Interface edits in an antibody Fv directed at a Lactococcus prophage protein

The target was a Lactococcus prophage protein, or possibly one domain of it: MALKIEQNITITGTSTINGENAVSYYATVPTSGGNSYFNMNVTNQALYDANRKEMRKDESEFRAKVYEVEDEIASAE

The starting antibody Fv was: VH: EVQLVESGAEVVKPGASVKMSCKASGYTFTSNRMHWIKQTPGQGLEWIGAINPGKGKTSYTQKFKVKATLTSDKSSSTAYMQLSSLTSEDSAVYFCARGPEKYFTGLEYWGQGTSVTVSS VL: DIVMTQSPASLTVSLGQRATISCRASKSVERNGVGFLHWYQQRPGQPPKLLIYLAAYLASGVPARFNGSGSGTDFTLNIHPVEEEDAATYYCQHKHGLLLTFGSGTKLEIK

Predicted starting complex, target first:
Amino acid sequence: MALKIEQNITITGTSTINGENAVSYYATVPTSGGNSYFNMNVTNQALYDANRKEMRKDESEFRAKVYEVEDEIASAE
Amino acid sequence: EVQLVESGAEVVKPGASVKMSCKASGYTFTSNRMHWIKQTPGQGLEWIGAINPGKGKTSYTQKFKVKATLTSDKSSSTAYMQLSSLTSEDSAVYFCARGPEKYFTGLEYWGQGTSVTVSS
Amino acid sequence: DIVMTQSPASLTVSLGQRATISCRASKSVERNGVGFLHWYQQRPGQPPKLLIYLAAYLASGVPARFNGSGSGTDFTLNIHPVEEEDAATYYCQHKHGLLLTFGSGTKLEIK
């Protein structure tokens, strides 16, 4: 039985409105390549719905960060 | 606030080299990449490359891999670009620009530009 | 590498009207709904200024009359209503990995 090691970069984030959490983000990017994992959890739907434009912006920014990390790994940077 | 101050205009002869500087202030110099952009009069913007001053790693567009050398000095918070074997095609304004701090928001901070004139 | 083509190369717009500037990428710059495309304004004698990031979001201090939209390979910058201070050259820019590419530029004149 051979040892198999896998490393991941973990990225987390939260969207808040006046200090209150509305969305939580979690992602993992494998350093060996392969598919990343992404999870978005709306923790307060009323806040999300009342602030949808800001919430969509936050999601886009978090996804952009995840893709930046993927691209850095893929280029062996 | 964040400032990028570039070195002054250069008039140089063909075949020479020039080294220009971009002094950063108002943020942690090693936390962001420094980008270099060429603008020829009447033409668009060309990305030359970038340096990560924390790790020293550089990236270049293929066109500039031989022409340009990017370096940095952490102690003076200054990024440098050297252009070698100058020709009239290298006459341009050269900008430094700081990469985003927390995500890809584009290049928010730019130096004022360094004019390089290669005169035969 | 990705080539960014802007159209038109120049345009003249009357004060108060709408200016529409297009940017086309040679391959998609969008990943799961996130467009890696930015817009810059450059007034004569000045460095470029970031207007819009990730296709649609206004940079700090940019007035709401600027609007970015588009997806995939086709992106648009709209300015409405156009004001005198908007006379400038506009560039789109994408990022692919660690590499940046600027569009060909669009010069806007106000009459």

The site was a helical surface from Arg56 to Ala76, rich in acidic side chains (Glu61, Glu68, Glu70, Asp71, Glu72), with Ala64 and Tyr67 near its middle. Numbering is sequential along each chain. Binder residues are marked VH or VL, and unmarked residues belong to the target. All structures and changes in binding were predicted computationally, and none was confirmed by measurement. Each candidate was built on and compared with the current lead, initially the starting Fv.

When VH Y103G, VH F104Y and VL F36L were introduced, predicted binding improved, and the candidate became the current lead. In CDR-H3, VH Tyr103 had packed against and hydrogen-bonded to Glu61. The glycine instead bonded to Glu68 through its backbone, while VH Lys102 formed a salt bridge with Glu61. VH Phe104 had only grazed the helix, whereas the tyrosine packed against Tyr67 and Glu68 and hydrogen-bonded to Asp71. VL Leu36 kept contact with Tyr67 but not Ala64, and VL Arg31 gained a backbone hydrogen bond to Tyr67. A better-seated CDR-H3 may explain the gain, although no edit was isolated.

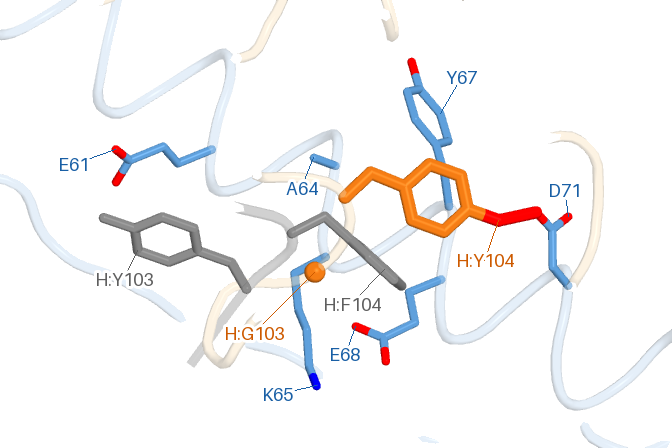
VH F104Y and VH Y103G near Glu61, Tyr67, Glu68 and Asp71, with old side chains gray, new ones orange and target residues blue. Dashes in these pictures mark polar contacts in a single prediction; only those that persist from model to model count as bonds in the text.

The variant with VH K102H, VH T105Y and VL L54M was modelled as a far weaker binder and was set aside. It could not be placed reliably on the target. In the current lead, VH Lys102 paired with Glu61, VH Thr105 lay at its edge, and VL Leu54 packed against Ser60, Glu61 and Ala64. Histidine is mostly uncharged and tyrosine bulky, so lost attraction or crowding around Glu61 could have been responsible.

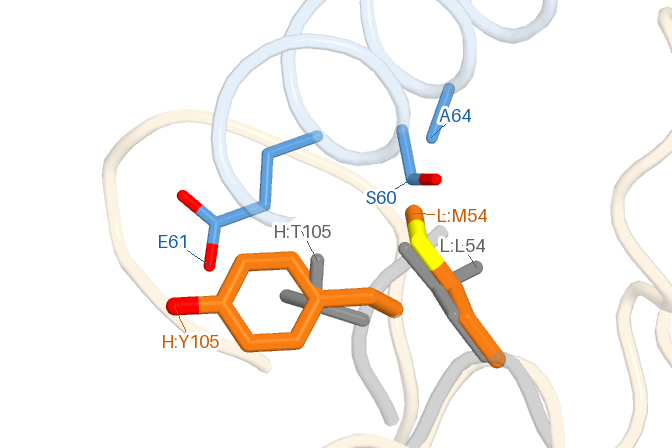
VL L54M and VH T105Y, superposed on the earlier design's pose, near Ser60, Glu61 and Ala64.

VL N32G appeared to make the binder more potent in the model and was carried forward. This CDR-L1 asparagine had hydrogen-bonded to Tyr67, while the glycine made only glancing contact with Arg63 and Tyr67. The bond was apparently dispensable. Glycine may have eased the loop's conformation, but the contacts did not explain the improvement.

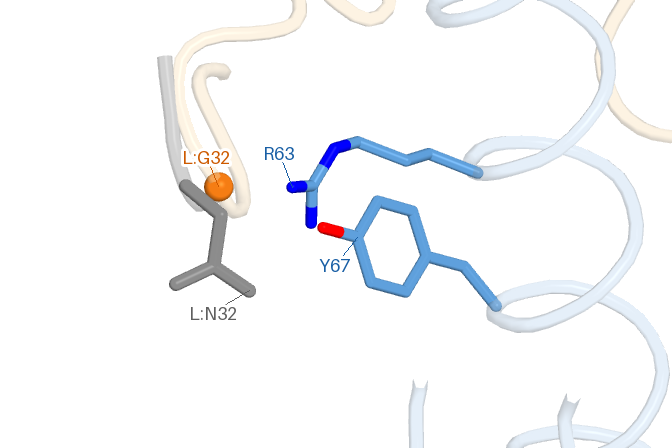
VL N32G beside Arg63 and Tyr67.

When VH Y104V, VL G32E and VL V34P were introduced, predicted binding fell sharply, and the edits were dropped. No dependable complex emerged. Valine lacked the ring and hydroxyl with which VH Tyr104 had engaged Tyr67, Glu68 and Asp71. The glutamate added negative charge near an acidic surface, and proline could have distorted CDR-L1 where VL Val34 had rested on Ser60 and Arg63.

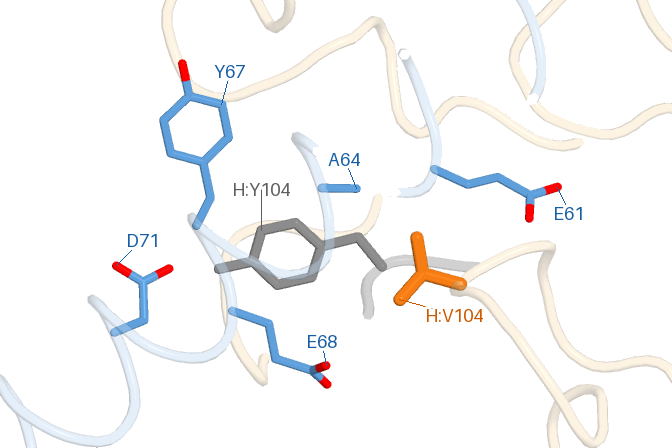
VH Y104V near Tyr67, Glu68 and Asp71.

The variant with VH K57Q, VH P100G and VL V29A was seemingly a stronger binder when modelled, and it became the current lead. VH Lys57 in CDR-H2 had packed against Ser75 and bonded to its backbone, whereas the glutamine only brushed it. Neither of the other positions made a persistent target contact before or after. An indirect effect on loop shape was possible, but no direct interaction accounted for the gain.

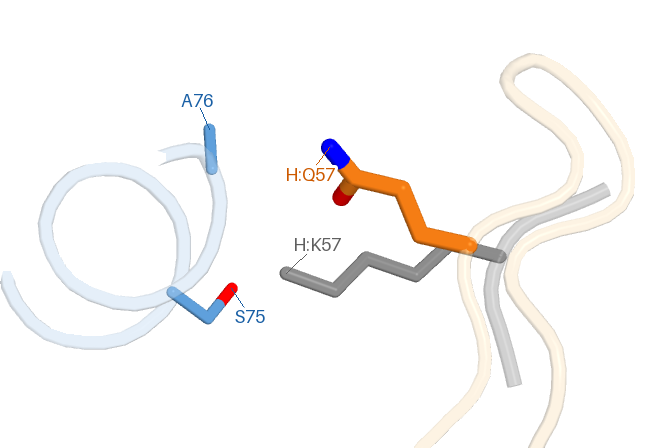
VH K57Q beside Ser75 and Ala76.

VH R33K, VH G103W and VL V34T together lowered predicted potency and were not kept. In CDR-H1, lysine preserved the salt bridge from VH Arg33 to Glu72 but lost the accompanying packing. VH Gly103 had lain lightly against Lys65 and Glu68, and the much larger tryptophan merely skimmed Glu61. VL Val34 had packed against Ser60, Arg63 and Tyr67, while the more polar threonine kept only Ser60. Looser packing may have outweighed a new contact between VL Leu36 and Tyr67.

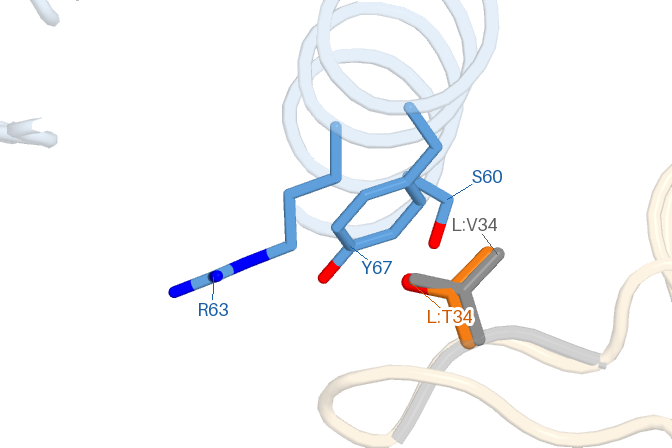
VL V34T near Ser60, Arg63 and Tyr67.

When VH R33G, VH K102S and VL G32S were introduced, predicted binding declined steeply, and the current lead stood. The salt bridges from VH Arg33 to Glu72 and VH Lys102 to Glu61 disappeared, as did the packing of VL Leu98 against Asp71. VH Ser102 bonded to Glu68 and packed against Lys65, and VL Ser32 bonded to Tyr67. These neutral contacts probably could not replace charge pairing on so acidic a surface.

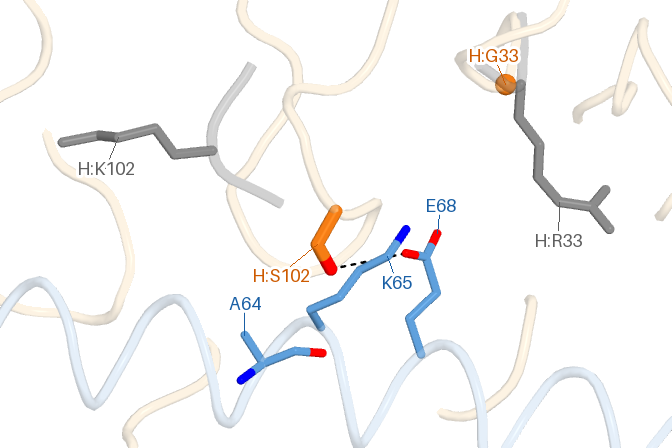
VH K102S and VH R33G, with the old binder superposed on the new pose, and with Ala64, Lys65 and Glu68 drawn.

The variant with VH Y104L, VL Y53M and VL Y57D was predicted to be a much weaker binder and was discarded. VH Leu104 made only marginal contacts where the tyrosine had packed against Glu68. The framework residue VL Tyr53 had packed against and hydrogen-bonded to Glu61, and methionine did neither. In CDR-L2, VL Asp57 still touched target Lys57 but lost the tyrosine's hold on Ser60 and brought a probably repulsive charge close to Glu61.

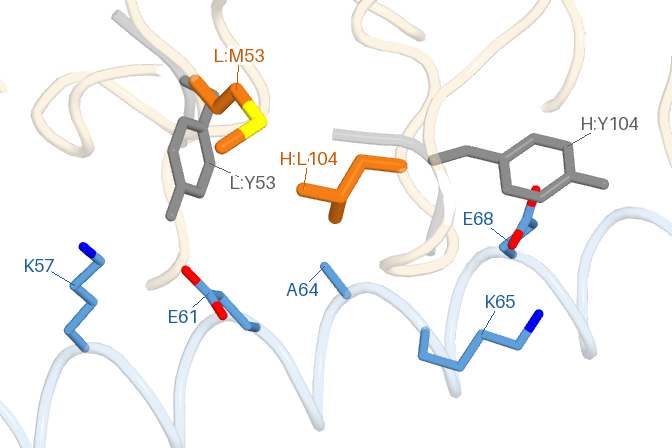
VH Y104L and VL Y53M near Glu61, Ala64 and Glu68.

VH R33N, VL Y53W and VL L54V made the binder far less potent in the prediction and were rejected. The short, neutral asparagine lost Glu72. VL Trp53 packed against Glu61 without the tyrosine's hydrogen bond, and VL Val54 only grazed Ala64 where leucine had covered Ser60, Glu61 and Ala64. New hydrogen bonds from VH Thr105 to Glu68 apparently did not compensate.

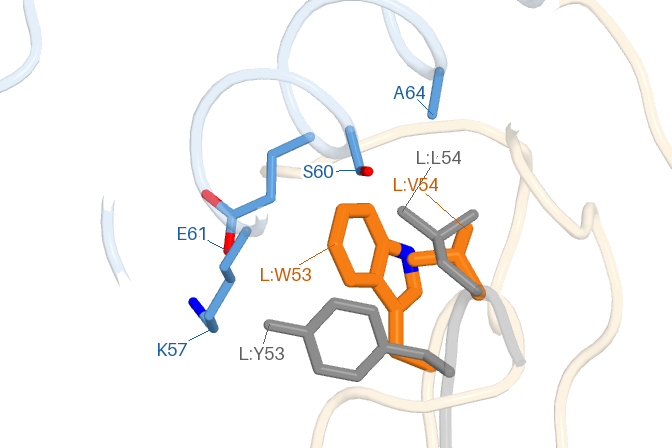
VL Y53W and VL L54V near Ser60, Glu61 and Ala64.

When VL R31W, VL K95L and VL G97S were introduced, predicted binding dropped markedly, and none was retained. In CDR-L1, tryptophan kept the packing and backbone hydrogen bond that VL Arg31 had made with Tyr67, but not its salt bridges to Glu70 and Asp71. In CDR-L3, VL Ser97 gained a backbone bond to Asp71, and VL position 95 remained out of steady contact. Several VH residues newly engaged Glu72, while VL Tyr57 lost its bond to Ser60 and VL Leu98 left Ser75.

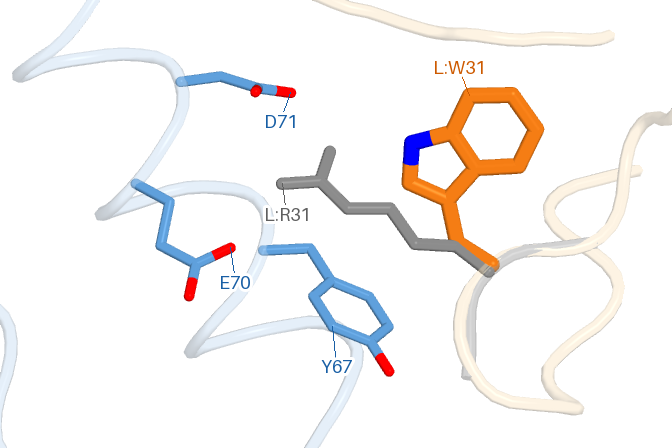
VL R31W beside Tyr67, Glu70 and Asp71.

The VL L54Y variant, modelled with the target, was seemingly a far weaker binder and was not pursued. Like leucine, the tyrosine packed against Ser60, Glu61 and Ala64, but nearby VL Tyr57 lost both its packing and its hydrogen bond with Ser60. The larger ring may have disturbed how CDR-L2 sat on the helix.

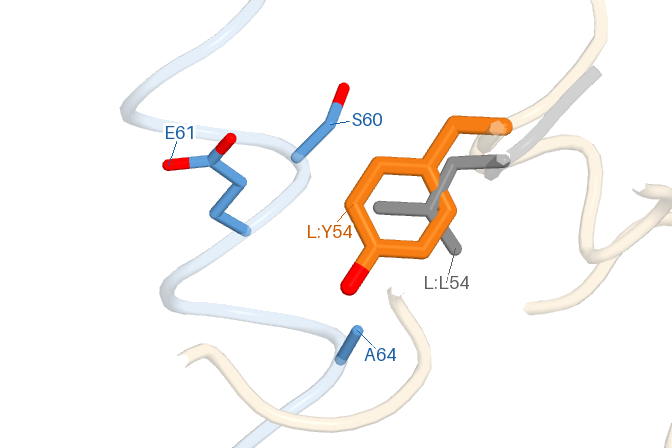
VL L54Y against Ser60, Glu61 and Ala64.

VL Y57L left predicted potency about equal, so the current lead kept its tyrosine. Leucine packed against target Lys57 and Glu61 but gave up Ser60, and VH Tyr104 lost its packing against Glu68. Nonpolar contact thus seemed sufficient at this position. The result also suggested that losing the Ser60 bond did not by itself explain the effect of VL L54Y.

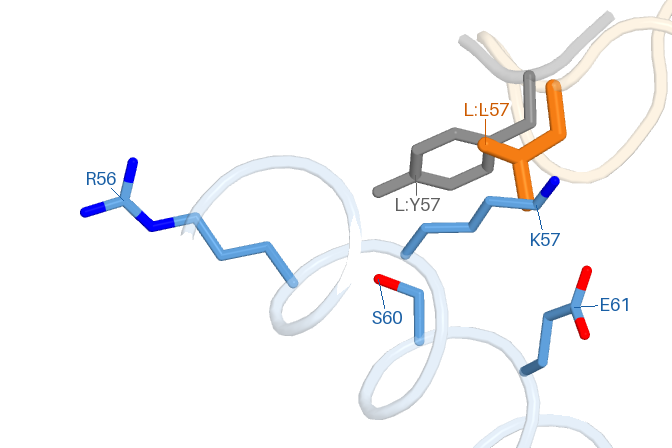
VL Y57L near target Arg56, Lys57, Ser60 and Glu61.

When VH R33L, VL R31F and VL L98V were introduced, predicted binding deteriorated greatly, and the candidate was dropped. The model found no convincing placement. Nonpolar residues had replaced the arginines that paired with Glu70, Asp71 and Glu72, probably leaving those carboxylates poorly matched. Valine also shortened the CDR-L3 side chain that had packed against Asp71 and Ser75.

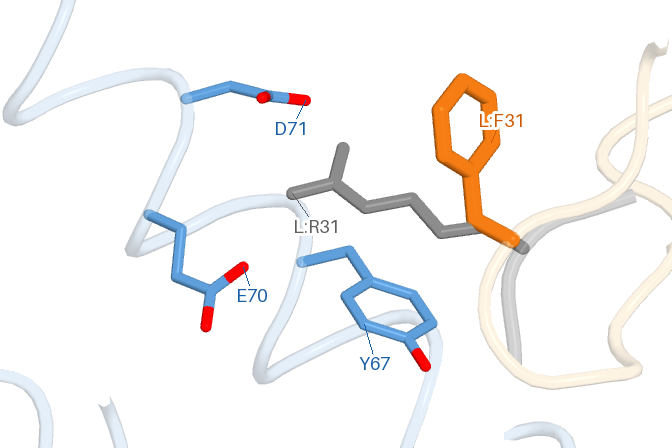
VL R31F beside Tyr67, Glu70 and Asp71.

The variant with VL R31W alone was modelled as a much weaker binder and was set aside. The Tyr67 contacts again survived, while the salt bridges to Glu70 and Asp71 did not, and a new one from VL Lys95 to Asp71 offered no rescue. This edit was therefore sufficient for a large loss without its earlier companions, which pointed to the arginine's charge as important.

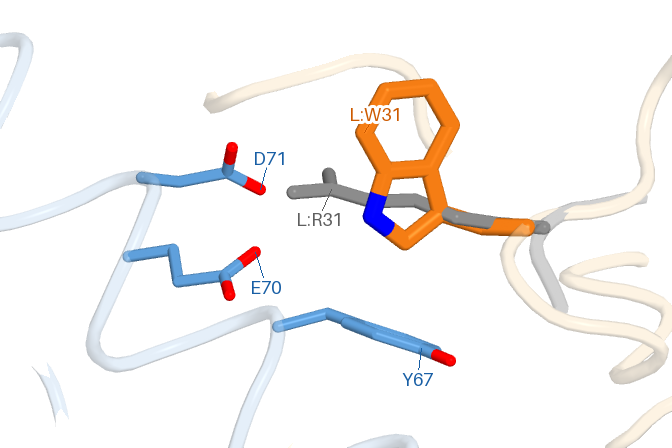
The single edit VL R31W near Tyr67, Glu70 and Asp71.

VH Q57I, VH G103H and VL L98Q left the binder about equally potent in the model and were not adopted. VH Ile57 packed against Ser75 and Ala76, while VH His103 made no lasting contact. VL Gln98 kept the leucine's packing and added hydrogen bonds to Glu72 and the Asp71 backbone. Such bonds may have done little more than replace those to water, or the edits may have offset one another.

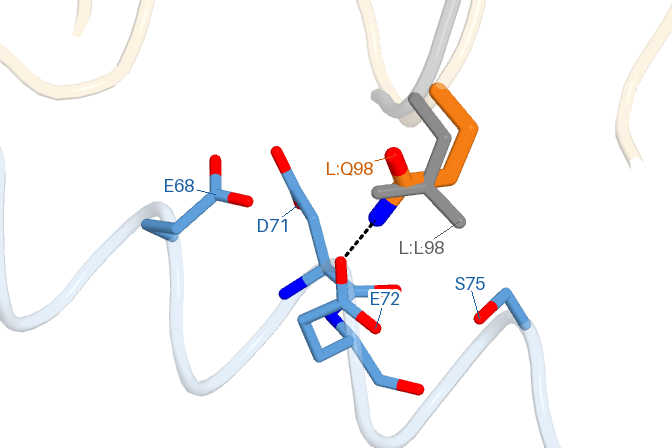
VL L98Q near Asp71, Glu72 and Ser75.

When VL R31E was introduced, predicted binding fell heavily, and the arginine was kept. Glutamate preserved the Tyr67 contacts but lost the salt bridges and placed a like charge near Glu70. VL Lys95 again paired with Asp71. With the tryptophan result, this implied that contact with Tyr67 was not enough and that the position needed positive charge.

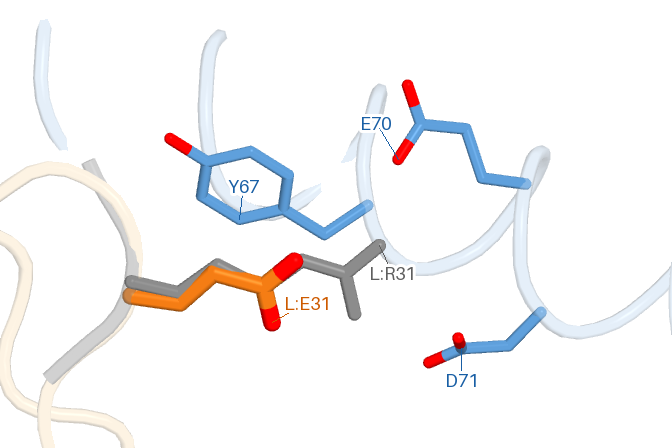
VL R31E beside Tyr67, Glu70 and Asp71.

The variant with VH N52K, VL L36M and VL L98M was predicted to be a stronger binder and became the current lead. VH Lys52, like the asparagine, only skirted Glu72, though its charge suited the region. VL Met36 packed against Tyr67, which leucine had by then only grazed, and VL Met98 kept Asp71 and Ser75. VH Tyr104 moved from Glu68 to pack against Glu61 and Lys65 and hydrogen-bond to Glu61, while VL Val34 left Tyr67 and VL Leu54 left Ser60. The flexible methionines may have allowed a closer fit, but the contributions were not separated.

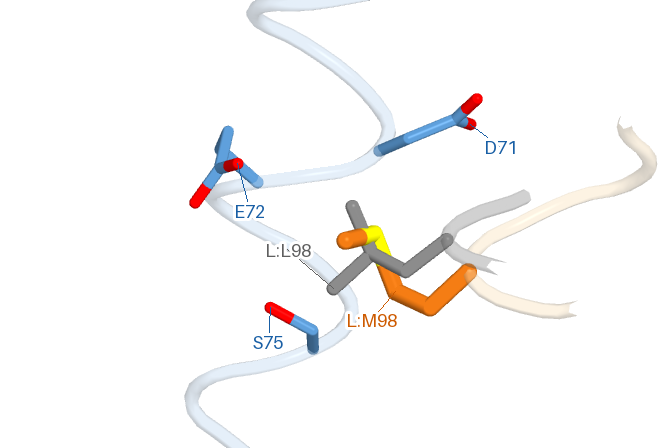
VL L98M near Asp71, Glu72 and Ser75.

VH R33S, VL G32Q and VL Y53L made the binder much less potent in the prediction and were discarded. Serine lost the arginine's salt bridge to Glu72 and hydrogen bond to Ser75. VL Leu53 packed against Glu61 but could not hydrogen-bond to it, and VH Tyr104 lost its bond there too. New links from VH Lys52 to Glu72 and VL Gln32 to Tyr67 apparently did not offset these losses.

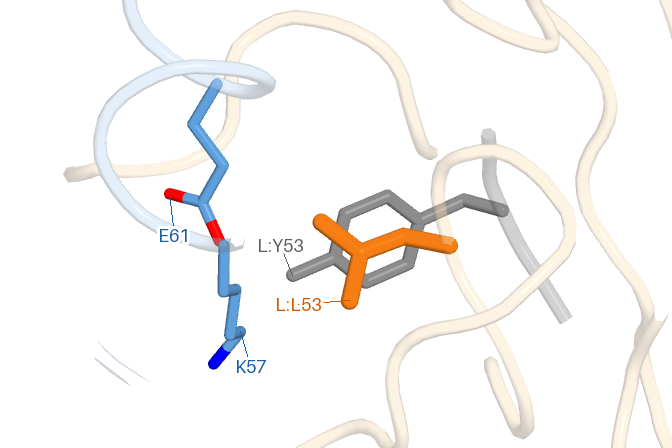
VL Y53L near target Lys57 and Glu61.

The best design overall was the lead obtained with VH N52K, VL L36M and VL L98M. Relative to the start, it carried VH N52K, K57Q, P100G, Y103G and F104Y, and VL V29A, N32G, F36M and L98M. It was predicted to bind far better than the starting Fv, with a confidently modelled interface.

Its sequence was: VH: EVQLVESGAEVVKPGASVKMSCKASGYTFTSNRMHWIKQTPGQGLEWIGAIKPGKGQTSYTQKFKVKATLTSDKSSSTAYMQLSSLTSEDSAVYFCARGGEKGYTGLEYWGQGTSVTVSS VL: DIVMTQSPASLTVSLGQRATISCRASKSAERGGVGMLHWYQQRPGQPPKLLIYLAAYLASGVPARFNGSGSGTDFTLNIHPVEEEDAATYYCQHKHGMLLTFGSGTKLEIK

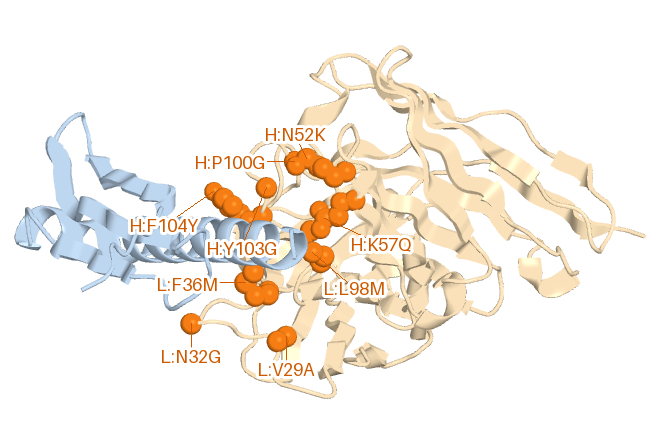
The whole final complex, with the target pale blue, the binder pale orange and side chains that differ from the start as orange spheres.

The predictions favored positive side chains facing the target's carboxylates: VL Arg31 at Glu70 and Asp71, VH Arg33 at Glu72, and VH Lys102 at Glu61. Only VL Arg31 was tested by single edits, but every candidate that replaced either of the others also did worse. Tyrosines at VL 53 and VH 104, each combining packing with a hydrogen bond to Glu61, were likewise favored, on evidence from combined edits.

Between these polar contacts, the predictions favored moderate nonpolar side chains: VL Val34 at Ser60 and Arg63, VL Leu54 at Glu61 and Ala64, VL Met36 at Tyr67, and VL Met98 at Asp71 and Ser75. Glycine was preferred to asparagine at VL 32, and VL 57 accepted tyrosine or leucine. The changes most clearly to avoid were removing or reversing the charge at VL 31 and placing a bulky tyrosine at VL 54. Extra neutral hydrogen bonds did not appear to make up for lost salt bridges on this acidic surface.